# Fitting a nanobody to a winged helix domain

The surface covered by this nanobody combined a helical face, rich in aromatic and other nonpolar side chains, with a neighboring loop bearing serines and a glutamine. It belonged to a winged helix-turn-helix domain-containing protein from Micrococcales.

Target sequence: MPNWEGFMIPTLRVLDDGIVRHWREFQPLVADAARLTETQKQEMLPSGSQVKYENRIGWAVSFLTNVGALSRPKRGHYTITDAGRQLISLFPGGVRERDIRRAPGWLRGVR

Starting nanobody: QVQLQESGGGLVQAGGSLRLSCVASGRITDLDPMVWFRQAPGKERKFVAAIFPFTERYAESVKGRFTISRDNAKNTVHLQMNSLKPEDTAVYYCHSENEPRGLYYWGKGTQVTVSS

The predicted pose of the binder on its target:
């Protein structure tokens, strides 16, 4: 199973059509884009509070929103930004948090 | 590095309400998942409710009666408990999870006692 960073590019690709989508609508699409097995979809956090892949996608979505790669027009609803599309172009095979934090200022400051 | 402190517990009659609060000290963001657990005497600690940036989850036994909420400006999570039952009697723990970084924090708990 990918770590939370491994869900960043799949999330951006699922939202690349620019349509505003609810978290519950696109979350299973991200799991499929990340090619999770049925066993992986059943794995839980150690606490038992949440399914692990759902938690990890949540962290990816939250981080991508915070750095401006996604926008959140209203609670639970997201779409991709131009910065998000540039991440796909720069890191088609995947991206890490540190790659984004070291990116040119246009990504961190412009959105 | 994060410390969690619960408050708002007490003694209440069945059918009553309580509002629990959990204040986080240290660095915590609106992105950090927050969870309520409870532990009755002699029982295992059980999940009650969780709040994530975009969703809330509830144990089936509390769904419709309990509401979790978050005030990120005050680093506070609340658990509104309505229609309380004697089986809700437990120590309630606030818990912070950061699975990607392996950081897990527990509060010391607050006692909730529901009398019949």

All structures and changes in binding described here were computed, not measured. Residues are numbered sequentially along each chain, without an antibody numbering scheme. Each variant was made from, and compared with, the best design so far, called the current lead.

## 1. N98S

N98S, in the nanobody's third binding loop (CDR3), was predicted to destabilize the complex. Asn98 had rested against Trp59 on a target helix. Serine is shorter and may have covered less of that ring, but the variant could not be placed reliably on the target. The starting design remained the current lead.

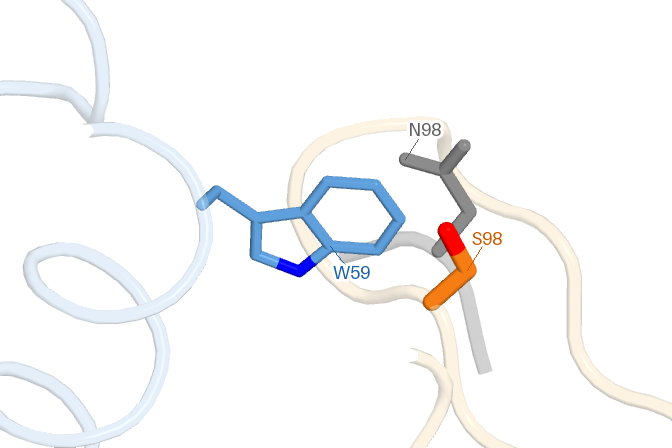
N98S beside target Trp59, with the old side chain in gray, the new one in orange and the target in blue. These views use one predicted model apiece and draw its polar contacts as dashes; the description keeps to bonds found in a majority of the models.

## 2. L31F

The CDR1 replacement L31F was predicted to stabilize the complex. Leu31 had touched only the target's Ser62, whereas phenylalanine also reached Trp23, Gly58, Val61 and Tyr78. The larger ring probably covered this mostly nonpolar patch more fully, although the binder's Phe54 lost its own contact with Tyr78. This variant became the current lead.

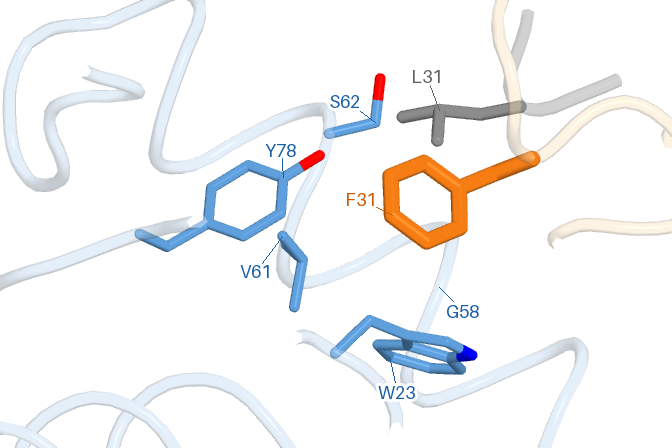
L31F among target Trp23, Gly58, Val61, Ser62 and Tyr78, with the old binder laid onto the new pose.

## 3. N98S

With Phe31 in place, N98S was again predicted to destabilize the complex. Asn98 still lay against the target's Trp59 in the current lead, and the serine variant gave no dependable structure. The added CDR1 packing apparently did not make asparagine dispensable.

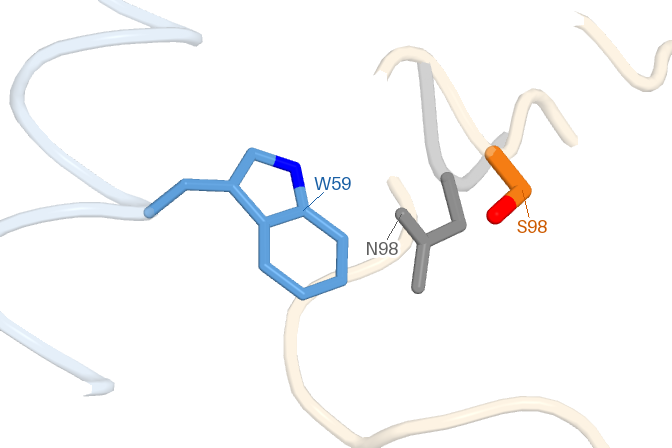
N98S next to target Trp59.

## 4. N98D

N98D was predicted to destabilize the complex as well, so Asn98 stayed. Aspartate is about the size of asparagine but negatively charged, and stripping water from that charge beside the target's Trp59 may have been costly. Its actual placement was uncertain.

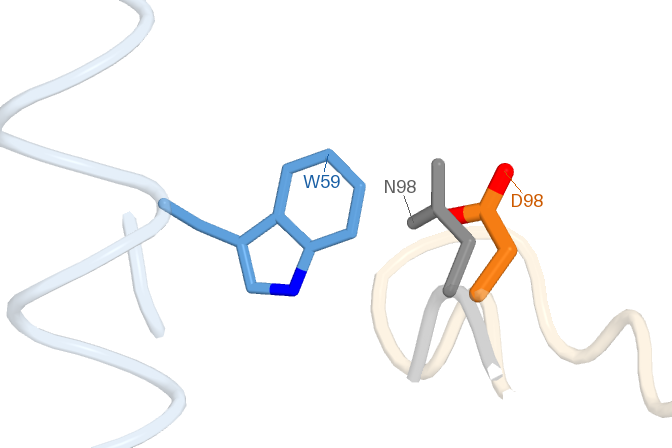
N98D alongside target Trp59.

## 5. F54T

In CDR2, F54T was predicted to destabilize the complex and was dropped. Phe54 had packed against the target's His22, Trp23, Arg24 and Gly76, with a hydrogen bond from its backbone to Arg24. The new contacts were unresolved, but a small, polar threonine seemed unlikely to cover the same area.

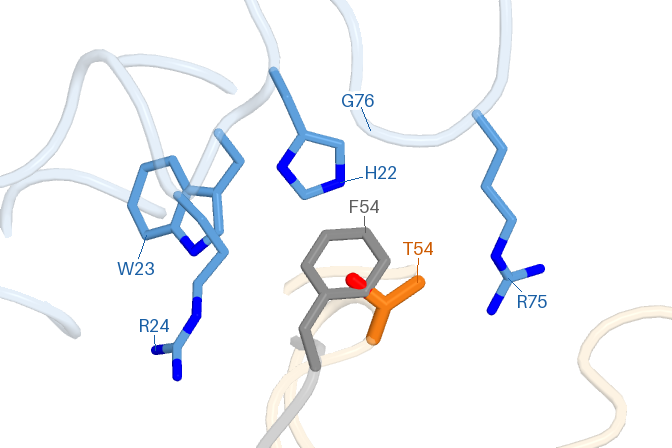
F54T with target His22, Trp23, Arg24, Arg75 and Gly76.

## 6. P53M, R57Y and P100W

Together, P53M, R57Y and P100W were predicted to destabilize the complex. In CDR2, Pro53 had met the target's Trp23 and Arg57 its Met44, while Pro100 in CDR3 sat against its Trp4 and Trp59. Exchanging two rigid prolines for larger residues could have reshaped both loops. No trustworthy pose emerged, and no single replacement could be blamed.

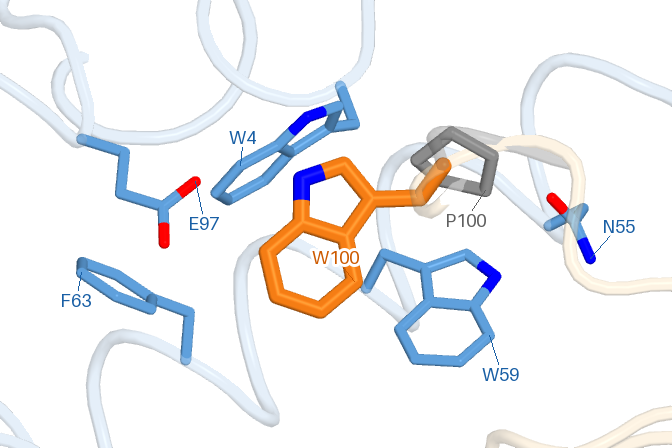
P100W near target Trp4, Trp59 and Phe63, with the variant laid onto the earlier pose.

## 7. F31L, F54Y and E97D

The combination of F31L, F54Y and E97D was predicted to destabilize the complex greatly. It reversed the helpful change at binder position 31, added a hydroxyl to the ring at 54, and shortened the CDR3 glutamate that had hydrogen-bonded to the target's Ser47 and Ser49. Losing Phe31 probably contributed, though the new arrangement was too uncertain to interpret.

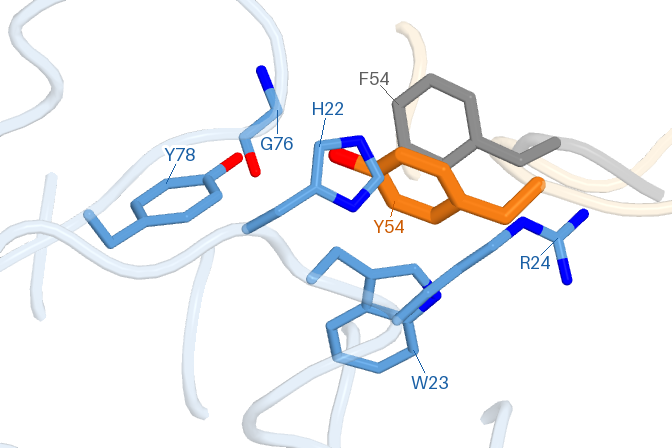
F54Y near target His22, Trp23, Arg24 and Tyr78, superimposed on the earlier pose.

## 8. D32S, N98Y and E99Y

For D32S, N98Y and E99Y, the prediction was a strongly destabilized complex. Asp32 had only grazed the target's Trp59, Asn98 had packed against it, and Glu99 had touched the target's Leu45 while pairing with its Arg56. Tyrosine cannot form that salt bridge, and two adjacent rings may have crowded CDR3. No reliable structure was available to check this.

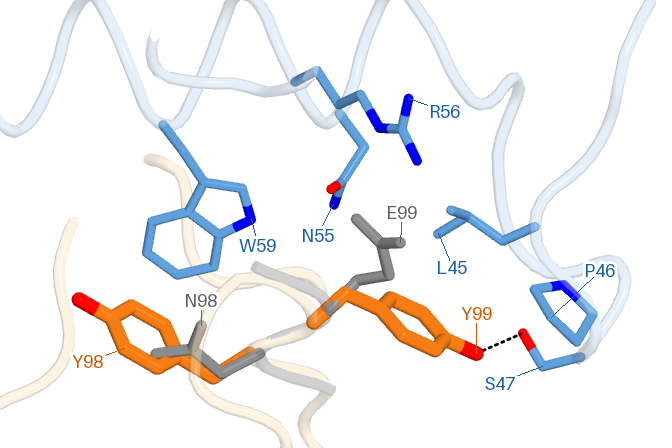
N98Y and E99Y with target Leu45, Asn55, Arg56 and Trp59.

## 9. F31E, F52T and N98L

F31E, F52T and N98L were predicted to destabilize the complex severely. The binder gave up the Phe31 ring on the nonpolar patch, the Phe52 ring against the target's Gln50, Glu54 and Asn55, and the amide beside its Trp59. Lost aromatic packing was a plausible cause, but the variant's position remained unclear.

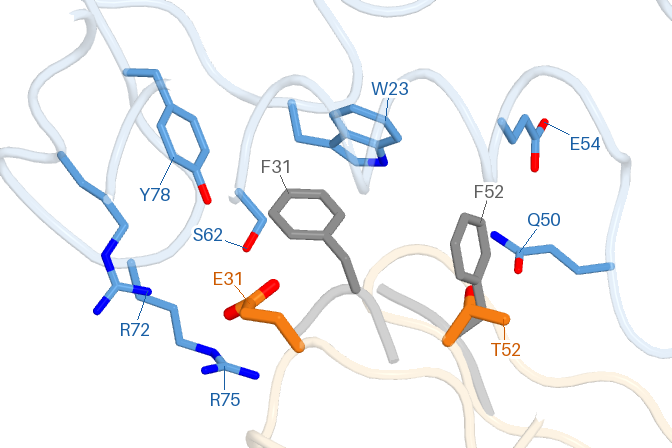
F31E and F52T near target Trp23, Gln50, Glu54 and Ser62, overlaid on the earlier pose.

## 10. D30H

The CDR1 replacement D30H was predicted to destabilize the complex. Asp30 had formed salt bridges with the target's Arg72 and Arg75. Histidine could not be located with confidence, but without a negative charge it would be expected to forfeit that attraction.

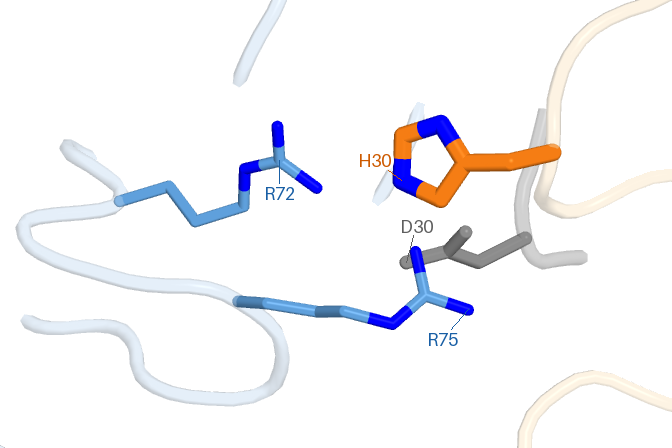
D30H beside target Arg72 and Arg75, with the variant placed on the earlier pose.

## 11. F31D

F31D was predicted to destabilize the complex, leaving the L31F design as the current lead. The variant had no well-defined pose. A short, charged aspartate probably left bare the patch around the target's Gly58, Val61 and Tyr78, with nothing introduced to cover it in place of phenylalanine.

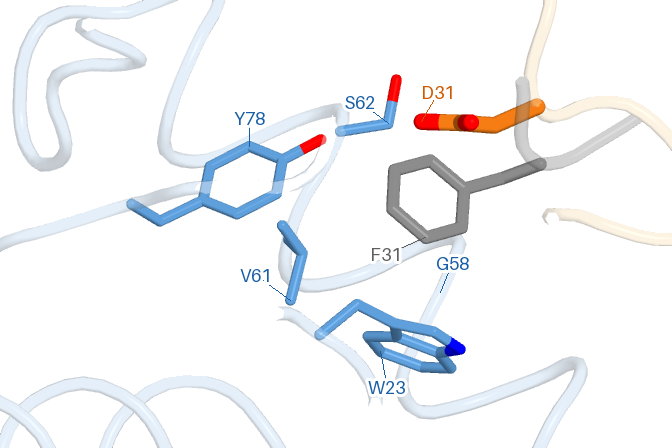
F31D among target Trp23, Gly58, Val61, Ser62 and Tyr78, shown on the earlier pose.

## 12. T55G

T55G, in CDR2, was predicted to stabilize the complex greatly and was carried forward. Thr55 had hydrogen-bonded to the target's Arg24, which glycine merely brushed, so the local contacts did not explain the gain.

Elsewhere, the binder's Phe31 gained a backbone hydrogen bond to target Asn55 while leaving Trp23 and Val61, and the binder's Phe37 and Glu97 gained packing on the target loop at Ser47 and Leu45. Glycine permits backbone angles that threonine resists, which may have let the nanobody settle differently.

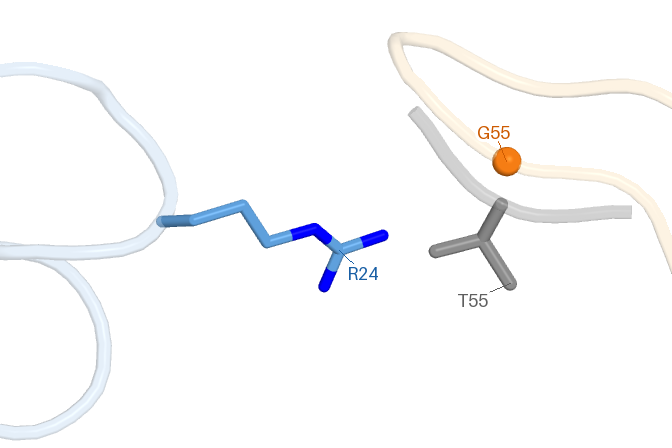
T55G next to target Arg24.

## 13. E97Q

On its own, E97Q was predicted to destabilize the complex sharply, and it was set aside. The binder's Glu97 had hydrogen-bonded to the target's Ser47 and Ser49, including the Ser47 backbone. Glutamine only skimmed Leu45, Pro46 and Ser47. In this setting, a charged carboxylate seemed better able than a neutral amide to hold the loop's hydrogen-bond donors.

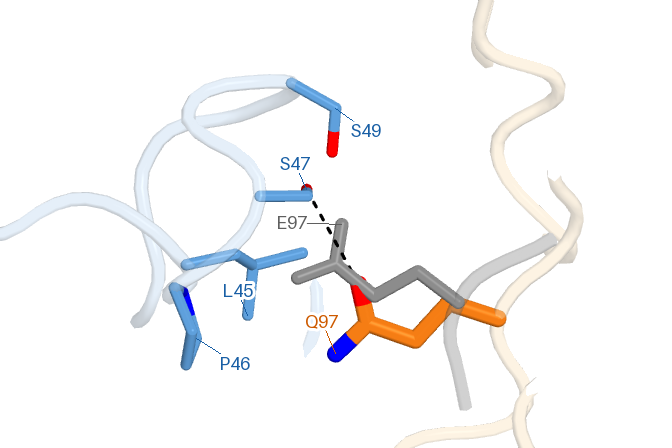
E97Q with target Leu45, Pro46, Ser47 and Ser49.

## 14. T29S, F31D and P53M

Introduced together, T29S, F31D and P53M were predicted to stabilize the complex, giving a new current lead with a shifted pose. Pro53 had scarcely reached the target's Trp23, but Met53 packed against its Gly58, Val61, Ser62 and Tyr78. Asp31 gave up phenylalanine's contacts with target Asn55, Gly58 and Trp59, and instead hydrogen-bonded to Ser62 and formed a salt bridge with Arg72. Ser29 made no lasting contact.

F31D alone had been unfavorable in an earlier lead. Methionine may have taken over the nonpolar patch, freeing position 31 for a polar role, although no variant isolated that effect.

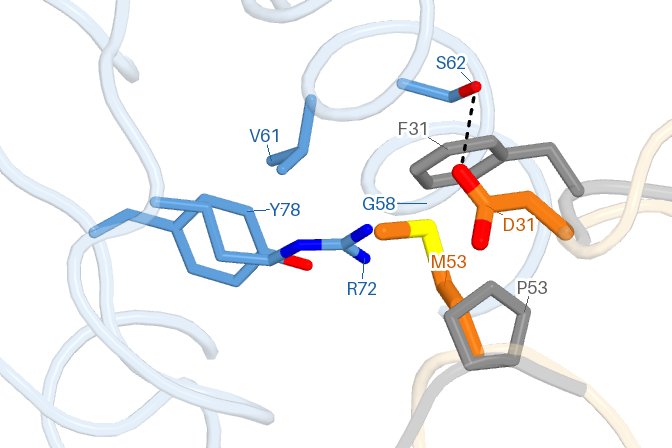
F31D and P53M with target Gly58, Val61, Ser62, Arg72 and Tyr78, the old binder laid onto the new pose.

## 15. P33V, G55S and G102K

P33V, G55S and G102K were predicted to destabilize the complex markedly. Pro33 in CDR1 had leaned on the target's Trp59, whereas valine made only glancing contact with its Gln50 and Asn55. Ser55 gained a hydrogen bond to target Trp23, and position 102 had no steady partner before or after. Losing proline's packing or glycine's flexibility may have outweighed the new bond.

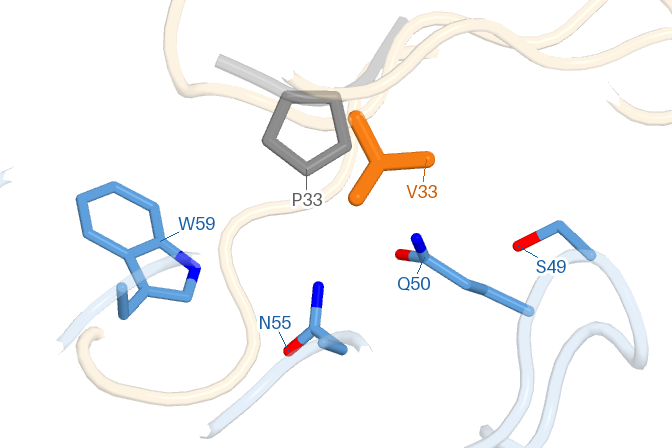
P33V near target Ser49, Gln50, Asn55 and Trp59.

## 16. P33E, A50M and R101A

With P33E, A50M and R101A, the complex was predicted to be heavily destabilized. Glu33 traded packing on the target's Trp59 for hydrogen bonds to its Ser49 and Asn55, and Met50 pressed against its Gln50. Ala101 removed the binder's salt bridge to target Glu97, along with a close approach to the like-charged target Arg101. That lost pairing, or partial burial of the new glutamate, could have cost more than the added contacts returned.

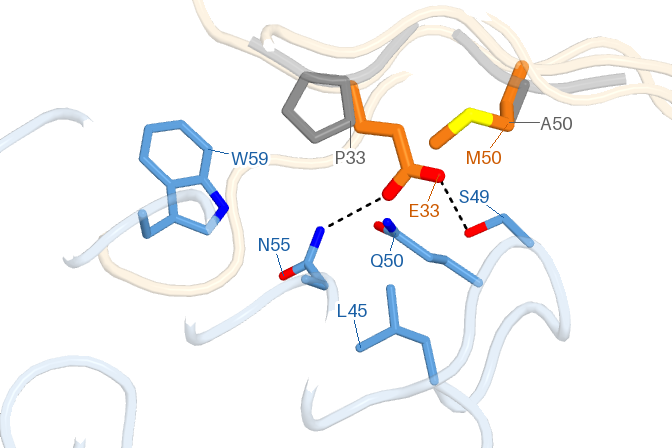
P33E and A50M among target Leu45, Ser49, Gln50, Asn55 and Trp59.

## 17. D31Q, F52N, R57N and N98M

The set D31Q, F52N, R57N and N98M was predicted to destabilize the complex greatly. It removed the charge paired with target Arg72, the ring spanning target Gln50, Asn55, Gly58 and Trp59, the arginine bonded to the target backbone at Gly48 and Ser49, and the asparagine against Trp59. Any of these could have mattered, and no credible pose showed what replaced them.

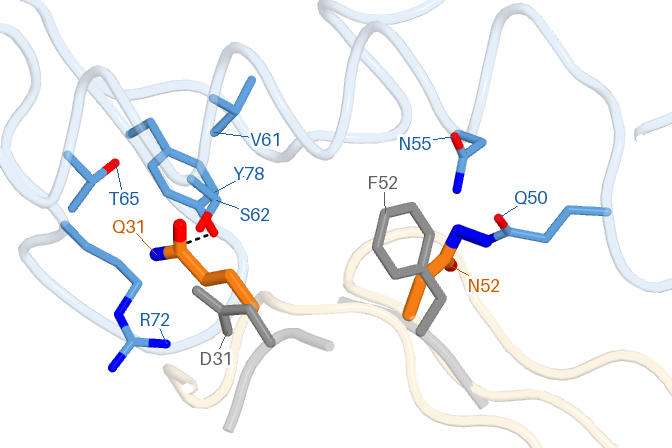
D31Q and F52N with target Gln50, Asn55, Ser62 and Arg72.

## 18. M53L, R57H and E99S

M53L, R57H and E99S brought a large predicted destabilization of the complex, and variant 14 remained the current lead. Leu53 kept the target's Gly58 and Val61 but lost Ser62 and Tyr78. His57 lacked arginine's hydrogen bonds to the target loop, and Ser99 lost the salt bridge to target Arg56. Each new side chain had less reach, which probably loosened the fit.

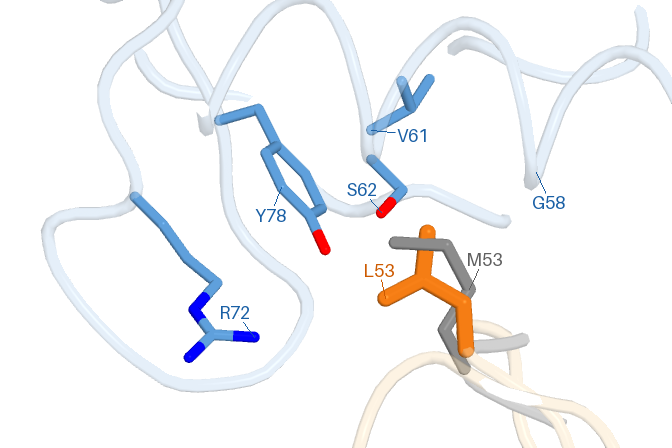
M53L beside target Gly58, Val61, Ser62, Arg72 and Tyr78.

## 19. P33T, E56D, E97Q and G102K

Jointly, P33T, E56D, E97Q and G102K were predicted to stabilize the complex, and all were kept. Thr33 exchanged proline's contact with target Trp59 for packing and a hydrogen bond at Gln50, while the binder's Asp31 and Met53 picked up Trp59. Gln97 retained a hydrogen bond to target Ser49 but not Ser47. Neither Asp56 nor Lys102 engaged the target consistently, and Asp31 lost its salt bridge.

E97Q alone had been strongly unfavorable in an earlier lead. Threonine's hold on the same target loop may have compensated, but the contacts did not establish which replacement drove the gain.

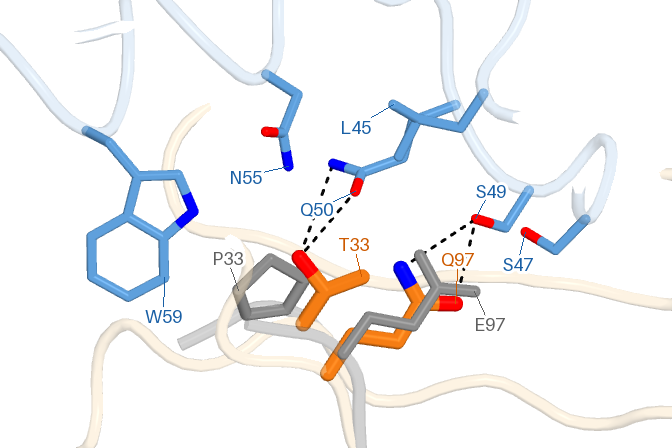
E97Q and P33T with target Ser47, Ser49, Gln50 and Trp59.

## What this target wants from a binder

Variant 19 was the best design overall, predicted to form a far more stable complex than the starting nanobody. It carried T29S, L31D, P33T, P53M, T55G, E56D, E97Q and G102K.

Final sequence: QVQLQESGGGLVQAGGSLRLSCVASGRISDDDTMVWFRQAPGKERKFVAAIFMFGDRYAESVKGRFTISRDNAKNTVHLQMNSLKPEDTAVYYCHSQNEPRKLYYWGKGTQVTVSS

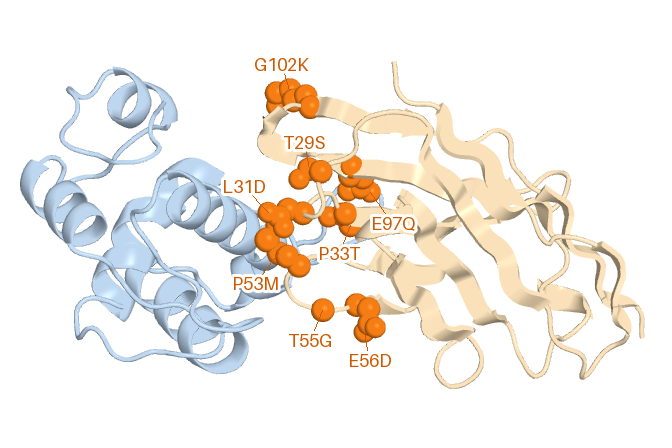
The final complex, with the target in pale blue, the binder in pale orange and side chains that differ from the start as orange spheres.

The predictions favored large nonpolar side chains over the target's Gly58, Val61 and Tyr78. The binder's Phe31 supplied this cover first, and Met53 and Phe54 shared it in the end, with Asp31 hydrogen-bonding to target Ser62. Beside them, glycine at binder position 55 gave the largest predicted gain. Around the target's Trp59, the favored designs kept a neutral Asn98 and a compact Pro100.

The target loop from Met44 to Gln50 was best matched by hydrogen-bonding side chains, finally the binder's Thr33, Arg57 and Gln97, supported by packing from Phe52 and Glu99. The binder's Arg101 supplied a positive charge for the target's Glu97.

The predictions argued against serine or aspartate at binder position 98 and against shrinking Phe54. Aspartate at 31 and glutamine at 97 were unfavorable alone, and appeared in improved designs only when other side chains also engaged the same parts of the target.